# Design review: a minibinder for a SnoaL-like protein

This site on a SnoaL-like domain-containing protein from Actinomycetes mixes hydrophobic side chains with charged groups and exposed backbone. A binder, here a helical one of 63 residues, has to cover the nonpolar surface while leaving the polar groups either paired or wet. Every structure and every effect on binding described here is predicted by computation, not measured.

Target sequence: MADPDLLVERYLAALEAADLDAVLALFAPDATVVSPLYGTLPAREFYPVLFADTAESRLTLKATMRGTRDGRDLVSFWFDFDWTLASGEPAPFSVVDVAELDEEGRIERLTIVYDTAPIRGAFDRQRPDVDQDEATAGA

Starting binder: NDLEGAKSPEEYRRRLREYRRRAPIKRRALEYLAEELREAVEAGDPERAARLAELIRLVEAQQ

This is the structural model for those sequences.
Amino acid sequence: MADPDLLVERYLAALEAADLDAVLALFAPDATVVSPLYGTLPAREFYPVLFADTAESRLTLKATMRGTRDGRDLVSFWFDFDWTLASGEPAPFSVVDVAELDEEGRIERLTIVYDTAPIRGAFDRQRPDVDQDEATAGA
Amino acid sequence: NDLEGAKSPEEYRRRLREYRRRAPIKRRALEYLAEELREAVEAGDPERAARLAELIRLVEAQQ
């Protein structure tokens, strides 16, 4: 396994910098992200959307953990995500990510675990009025 | 305009720096999504293409 602390440092730095090339370079080509807020998306779709929704991110690593699942390496990390949405609203959360790695040490699946309830309102306010369009189309 | 709301020269410069920082991020995001859309069309995957078109619309609407 590649150095898991370095992988996590690179990932968090790429997120803070909003550097799409840097973050996606850490992922396998067909990798997926499981987000409680955005659902399950290919990484190549998730990060463009996340960065477009973001004005600023400040990330504070608290711990890195290592493990295995079915003979495959895992890296898990606990951090604070001080998220400022593109709207300017704060949407901070404390989060654990679980990264399942391929044989080359790239992330093939990233599972994001946090409680969305405190920030759901801020997130929904930023989204276009899709429900409004759906309601008028129903008429 | 956004700059008329600034209360000081420092606030104006901060807003301009933030705008300049964000614009290339949005452009790069759209480039990635457009490439994904092209791939979905070439693969004959209309459900994925429709989802990507929606994502592009959402990103374009962000300020």
């Amino acid at each position: 396994m590649a150095d898991p602390d370095l992988l996590v440092e690179r990932y968090l730095a790429a997120l803070e910098a909003a550097d799409l090339d840097a973050v996606l370079a850490l992922f396998a080509p067909d990798a997926t992200v499981v987000s409680p807020l955005y659902g399950t998306l290919p990484a190549r779709e998730f990060y463009p959307v996340l960065f477009a929704d973001t004005a600023e991110s400040r990330l504070t690593l608290k711990a890195t953990m290592r493990g295995t699942r079915d003979g495959r390496d895992l890296v898990s990390f606990w951090f604070d995500f001080d998220w400022t949405l593109a709207s300017g609203e704060p949407a901070p959360f404390s989060v654990v990510d679980v990264a399942e790695l391929d044989e080359e040490g790239r992330i093939e699946r990233l599972t994001i675990v946090y409680d969305t309830a405190p920030i759901r309102g801020a997130f929904d306010r930023q989204r276009p009025d899709v429900d409004q369009d759906e309601a008028t189309a129903g008429a | 305009n956004d700059l008329e709301g600034a209360k000081s020269p420092e606030e104006y410069r901060r807003r301009l720096r933030e705008y300049r920082r964000r614009a290339p991020i949005k452009r790069r995001a759209l480039e990635y999504l457009a490439e994904e859309l092209r791939e979905a069309v070439e693969a004959g995957d209309p459900e994925r293409a429709a989802r990507l078109a929606e994502l592009i619309r959402l990103v374009e609407a962000q300020q």

The binder's first helix runs past target Leu20, Asp21 and Pro48, and its second past target Glu45 and Val49. Each round mutates the running best, initially the starting binder, and is compared with it. Residues belong to the binder unless marked as the target's.

## Contacts along both helices

In round 1, E18Q+R51T+L55E is predicted to diminish binding. Position 51 loses its salt bridge to target Glu45, and position 18 its marginal contact with target Ala55. The binder sits differently, with Glu55 pairing with target Arg44 whereas Leu55 lay against target Val49. The new ion pair apparently does not repay the losses.

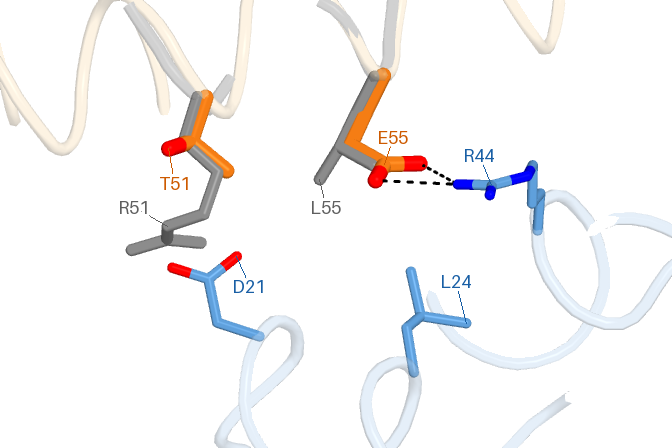
L55E+R51T near target Asp21, Leu24 and Arg44, with the old binder laid onto the new pose, old side chains in gray, new ones in orange and target residues in blue. The close-ups each come from a single predicted structure, whose polar contacts are dashed; the text counts only contacts that most of the models share.

With R21D+A29K in round 2, the modelled interface deteriorates sharply, and no reliable binding arrangement emerges. Arg21 normally hydrogen-bonds to the backbone of target Ala55, and Ala29 rests on target Pro48. Aspartate cannot replace arginine as a donor, and lysine may crowd the alanine's niche.

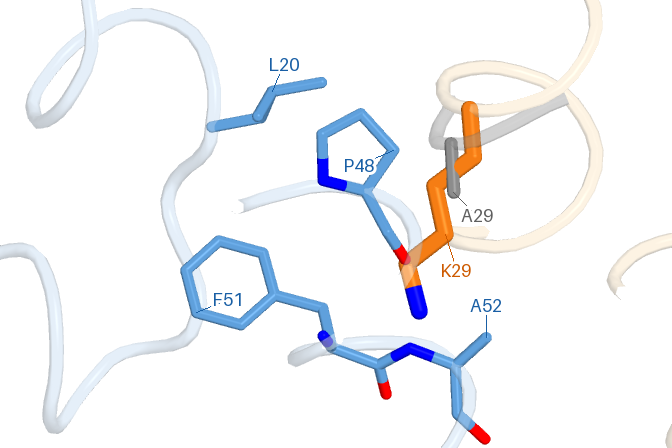
A29K with target Leu20, Pro48, Phe51 and Ala52.

Round 3, R20L+Y32F+Q62L, is predicted to impair binding severely, leaving the binder's placement uncertain. It removes the groups that hydrogen-bond Tyr32 to target Asp21 and Gln62 to target Asp53, while Arg20 has no consistent target contact to lose. The three effects cannot be separated here.

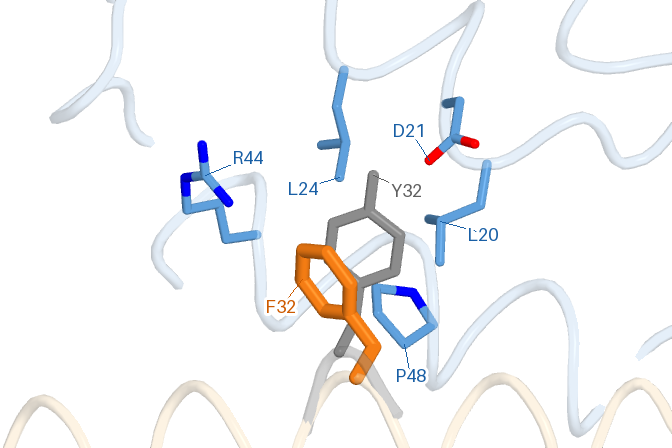
Y32F among target Leu20, Asp21, Leu24, Arg44 and Pro48.

R22A+R28F, in round 4, is predicted to diminish binding greatly. In the running best, Arg22 hydrogen-bonds to the backbone of target Ala52 and Thr54, while Arg28 lies across target Leu20 and pairs with target Asp21. Neither replacement can supply those polar bonds, which may be why the variant has no well-defined placement.

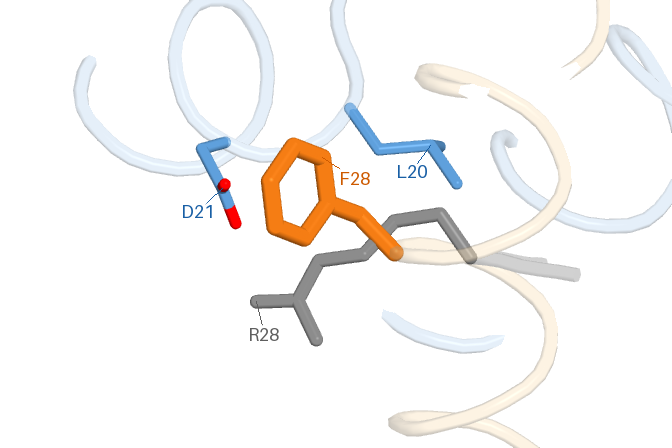
R28F beside target Leu20 and Asp21, with the variant laid onto the earlier pose.

Round 5 brings R21K+R22L+Q62F, and the modelled interface deteriorates badly, with no dependable fit. All three original side chains hydrogen-bond to the target between Ala52 and Ala55. Only lysine remains a possible donor, so lost polar pairing is a plausible cause.

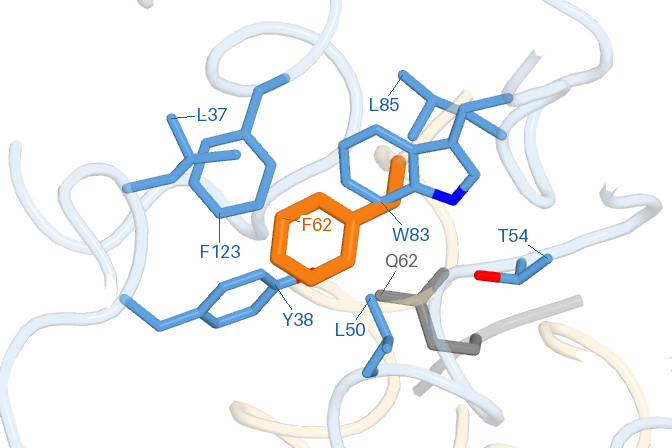
Q62F, with the variant laid onto the earlier pose, shown with target residues including Tyr38, Leu50, Trp83 and Phe123.

## The binder's C-terminus and the hydrophobic contacts

In round 6, I25P+L55I+Q63L is predicted to impair binding heavily, and the complex becomes ill-defined. Ile25 normally covers target Ala18 and Phe51, Leu55 meets target Val49, and Gln63 has no regular partner. Proline is the likeliest culprit, since it lacks the backbone NH that a helix relies on, but it is not tested alone.

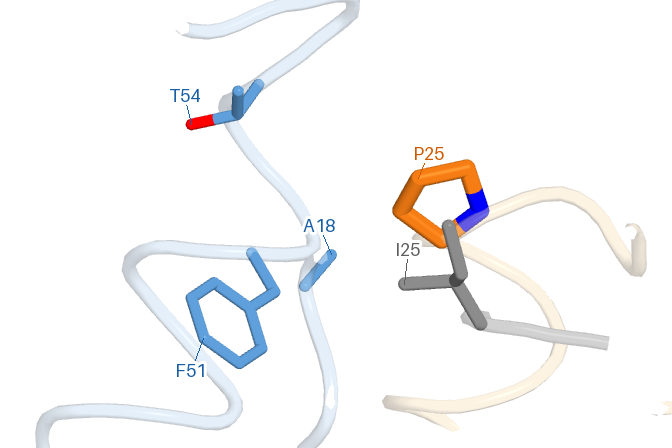
I25P near target Ala18, Phe51 and Thr54.

In round 7, L58I+Q63P is predicted to boost binding. The contact at position 58 moves from target Pro128 to Arg127, and the formerly unengaged last residue now rests against target Ala86. At the chain's end, proline can probably add nonpolar contact without breaking a helix. Both mutations enter the running best.

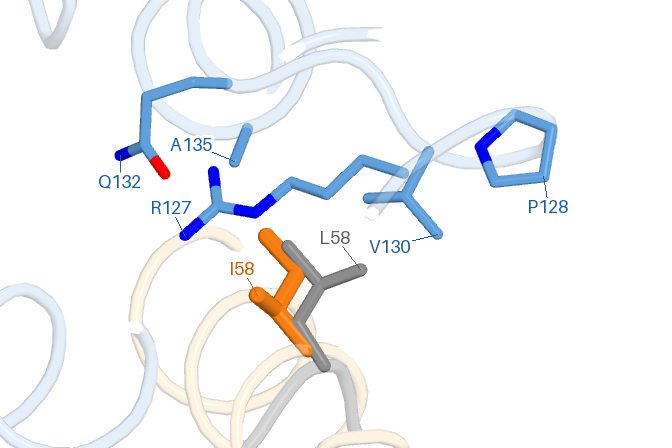
L58I with target Arg127, Pro128, Val130, Gln132 and Ala135.

The mutations of round 8, P46K+L55I, are predicted to diminish binding. Position 46 has no lasting target contact either way, but Ile55 only grazes target Glu45 and Val49, against which leucine fits closely. Branching nearer the backbone may spoil that fit. New bonds from Glu39 to target Arg44 and from Gln62 to target Asp53 do not compensate.

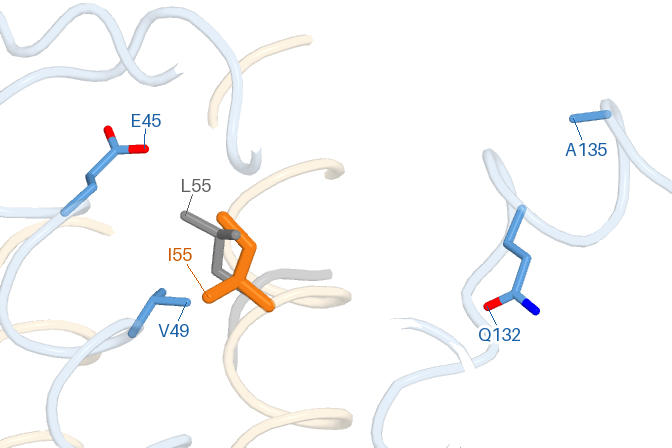
L55I with target Glu45, Val49, Gln132 and Ala135.

Under A29R+L33M in round 9, the modelled interface deteriorates steeply, and the binder cannot be placed reliably. Ala29 and Leu33 both lean on target Pro48. As with lysine earlier, a long, charged side chain at position 29 may obstruct this close approach, though methionine could contribute.

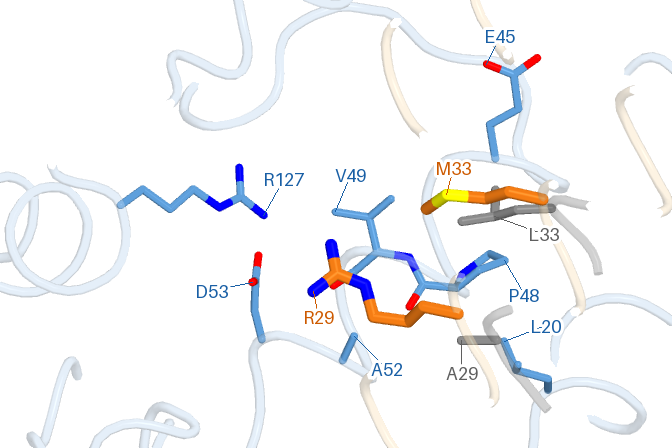
A29R+L33M, with the variant laid onto the earlier pose, near target Leu20, Glu45, Pro48, Val49 and Ala52.

Under E18K+L52V+Q62L in round 10, the modelled interface improves. Leu62 gives up glutamine's hydrogen bond to target Gln126, but stays against target Ala52 and Gln126 and adds contact with target Asp53. Val52 still meets target Glu45, Lys18 newly brushes target Ala86 and Ser87, and Glu39 gains a salt bridge to target Arg44. Broader packing and a charge better suited to an acidic target may both help. All three mutations join the running best.

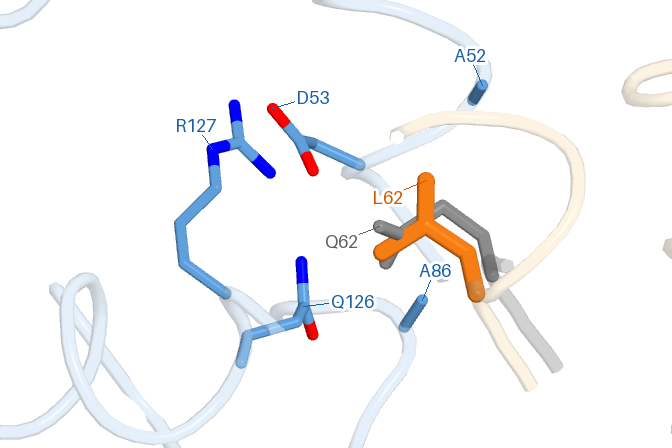
Q62L among target Ala52, Asp53, Ala86, Gln126 and Arg127.

## Around target Asp21, Arg44 and Glu45

Round 11, R28Y+R51W+I58V, is predicted to impair binding severely, with no settled arrangement. Aromatic rings cannot reproduce the salt bridges from Arg28 to target Asp21 and from Arg51 to target Glu45, and valine offers target Arg127 less surface. The missing charges seem the larger cost.

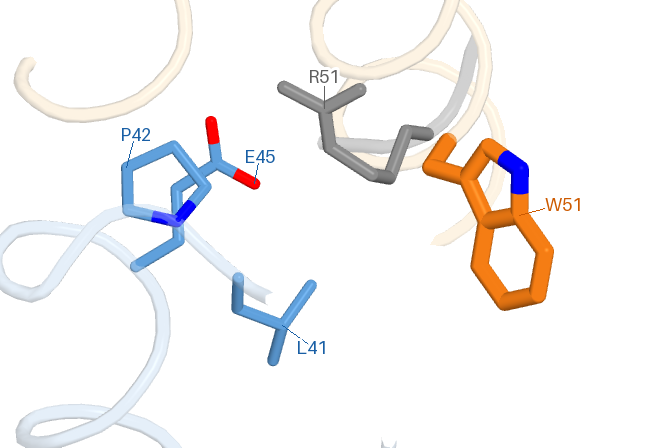
R51W near target Leu41, Pro42 and Glu45, with the variant laid onto the earlier pose.

E36R+A61N+L62A leaves predicted binding about the same in round 12. Arg36 still touches target Arg44, but like charges replace the salt bridge. Ala62 retains only target Ala52, and position 61 stays unengaged. New contacts from Pro63 to target Ser87 and Gln126 may offset the losses. The running best is retained.

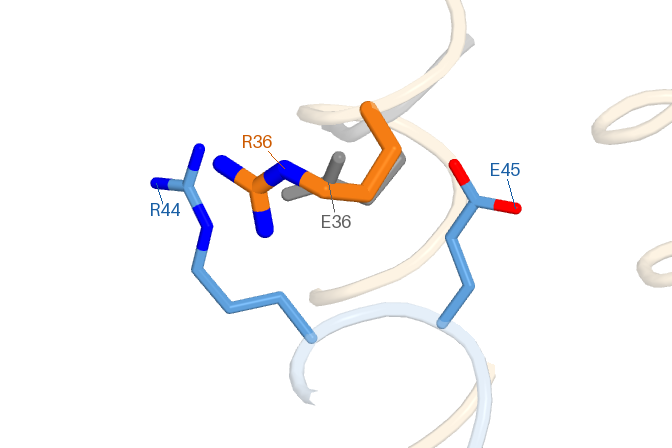
E36R facing target Arg44 and Glu45.

In round 13, I25T+A29Y is predicted to diminish binding greatly. Tyr29 reaches beyond target Pro48 to target Leu20, Phe51 and Ala52, and hydrogen-bonds to the backbone of target Ala18. However, the binder shifts: Thr25 loses isoleucine's contacts, Arg22 its bonds to the target backbone, and Glu39 its salt bridge. The large ring appears to gain local contact at the expense of the wider interface.

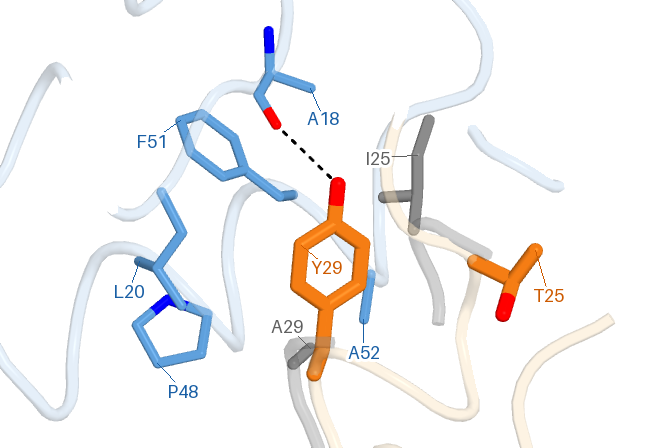
A29Y+I25T with target Ala18, Leu20, Pro48, Phe51 and Ala52.

Round 14 introduces E36D+V52D+V59T, and the modelled interface deteriorates. Asp36 preserves the salt bridge to target Arg44, but Asp52 puts a negative charge against target Glu45. Thr59 only skims target Ala52, whereas valine covers both it and target Val49. Repulsion and lost hydrophobic contact are both plausible causes.

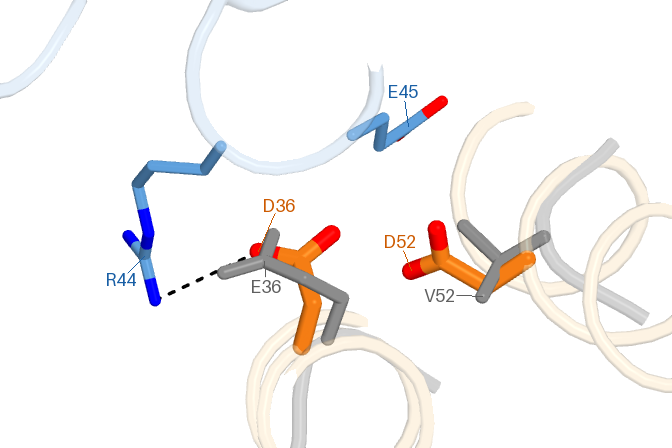
E36D+V52D beside target Arg44 and Glu45.

R28I+E39K, in round 15, is predicted to impair binding drastically, and no trustworthy placement remains. Isoleucine cannot pair with target Asp21, and lysine reverses the charge that faced target Arg44. Every replacement of Arg28 so far has accompanied a large decline, which suggests that this arginine matters.

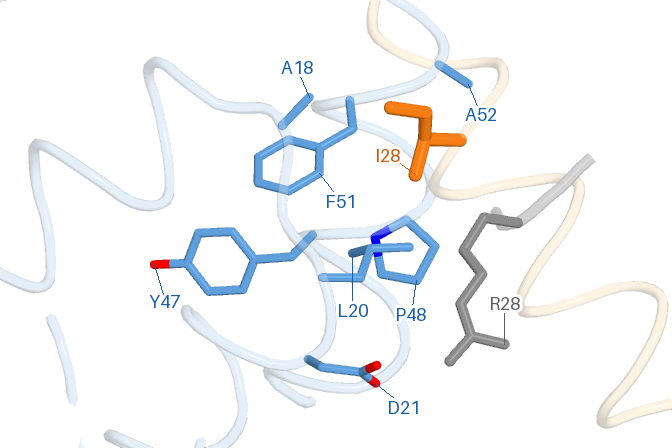
R28I, with the variant laid onto the earlier pose, near target Ala18, Leu20, Asp21 and Phe51.

With Y32F+A61G in round 16, the modelled interface is essentially as good as before. Phe32 keeps the ring's contacts with target Leu20, Leu24 and Pro48 without the hydrogen bond to target Asp21. Ile58 gains contact with target Pro128, which Gly61 just reaches, while Glu39 loses its salt bridge. The tyrosine hydroxyl thus looks dispensable here, and its loss alone is unlikely to explain round 3. Neither mutation is carried forward.

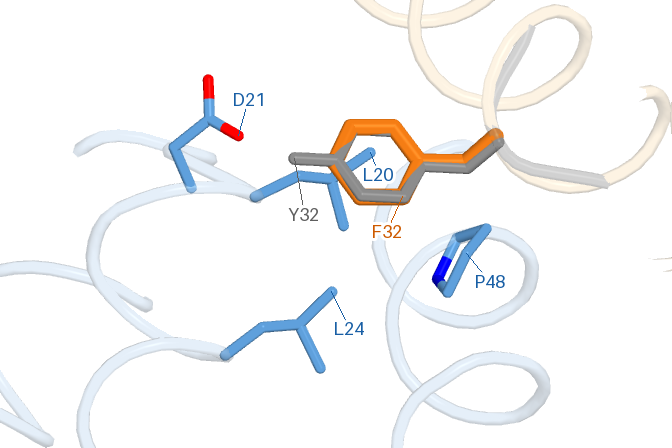
Y32F with target Leu20, Asp21, Leu24 and Pro48.

## The whole interface

The best design overall comes from round 10 and carries E18K+L52V+L58I+Q62L+Q63P. It is predicted to bind far better than the starting binder, through a confidently modelled interface.

Final binder: NDLEGAKSPEEYRRRLRKYRRRAPIKRRALEYLAEELREAVEAGDPERAARVAELIRIVEALP

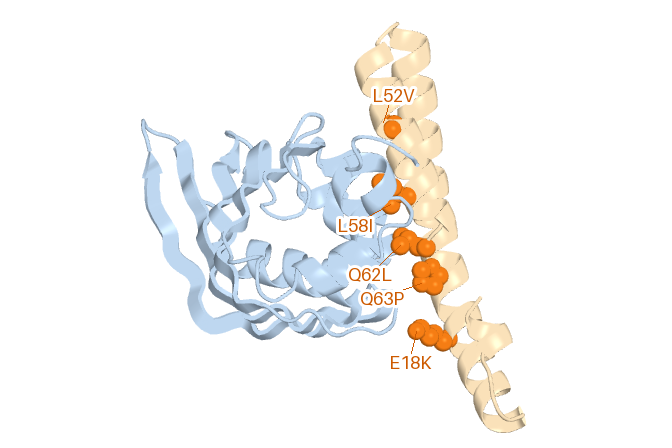
The final complex, with the target in pale blue, the binder in pale orange and side chains that differ from the start as orange spheres.

Because mutations always come in groups, preferences at single positions are inferences. On the first helix, the predictions favor Arg22 for the backbone of target Ala52 and Thr54, and Arg28 for target Asp21. Alongside these they favor hydrophobic Ile25 against target Ala18 and Phe51, a small residue at 29 against target Pro48, and an aromatic ring at 32 over target Leu20 and Leu24.

On the second helix and tail, they favor Arg51 and an uncharged residue at 52 beside target Glu45, Leu55 and Val59 over target Val49, and nonpolar contacts from Ile58, Leu62 and Pro63. The salt bridges to target Arg44 and the side-chain size at 62 appear more negotiable. The predictions argue against replacing the interface arginines, putting proline at 25 or bulk at 29, and introducing acids at 52 or 55.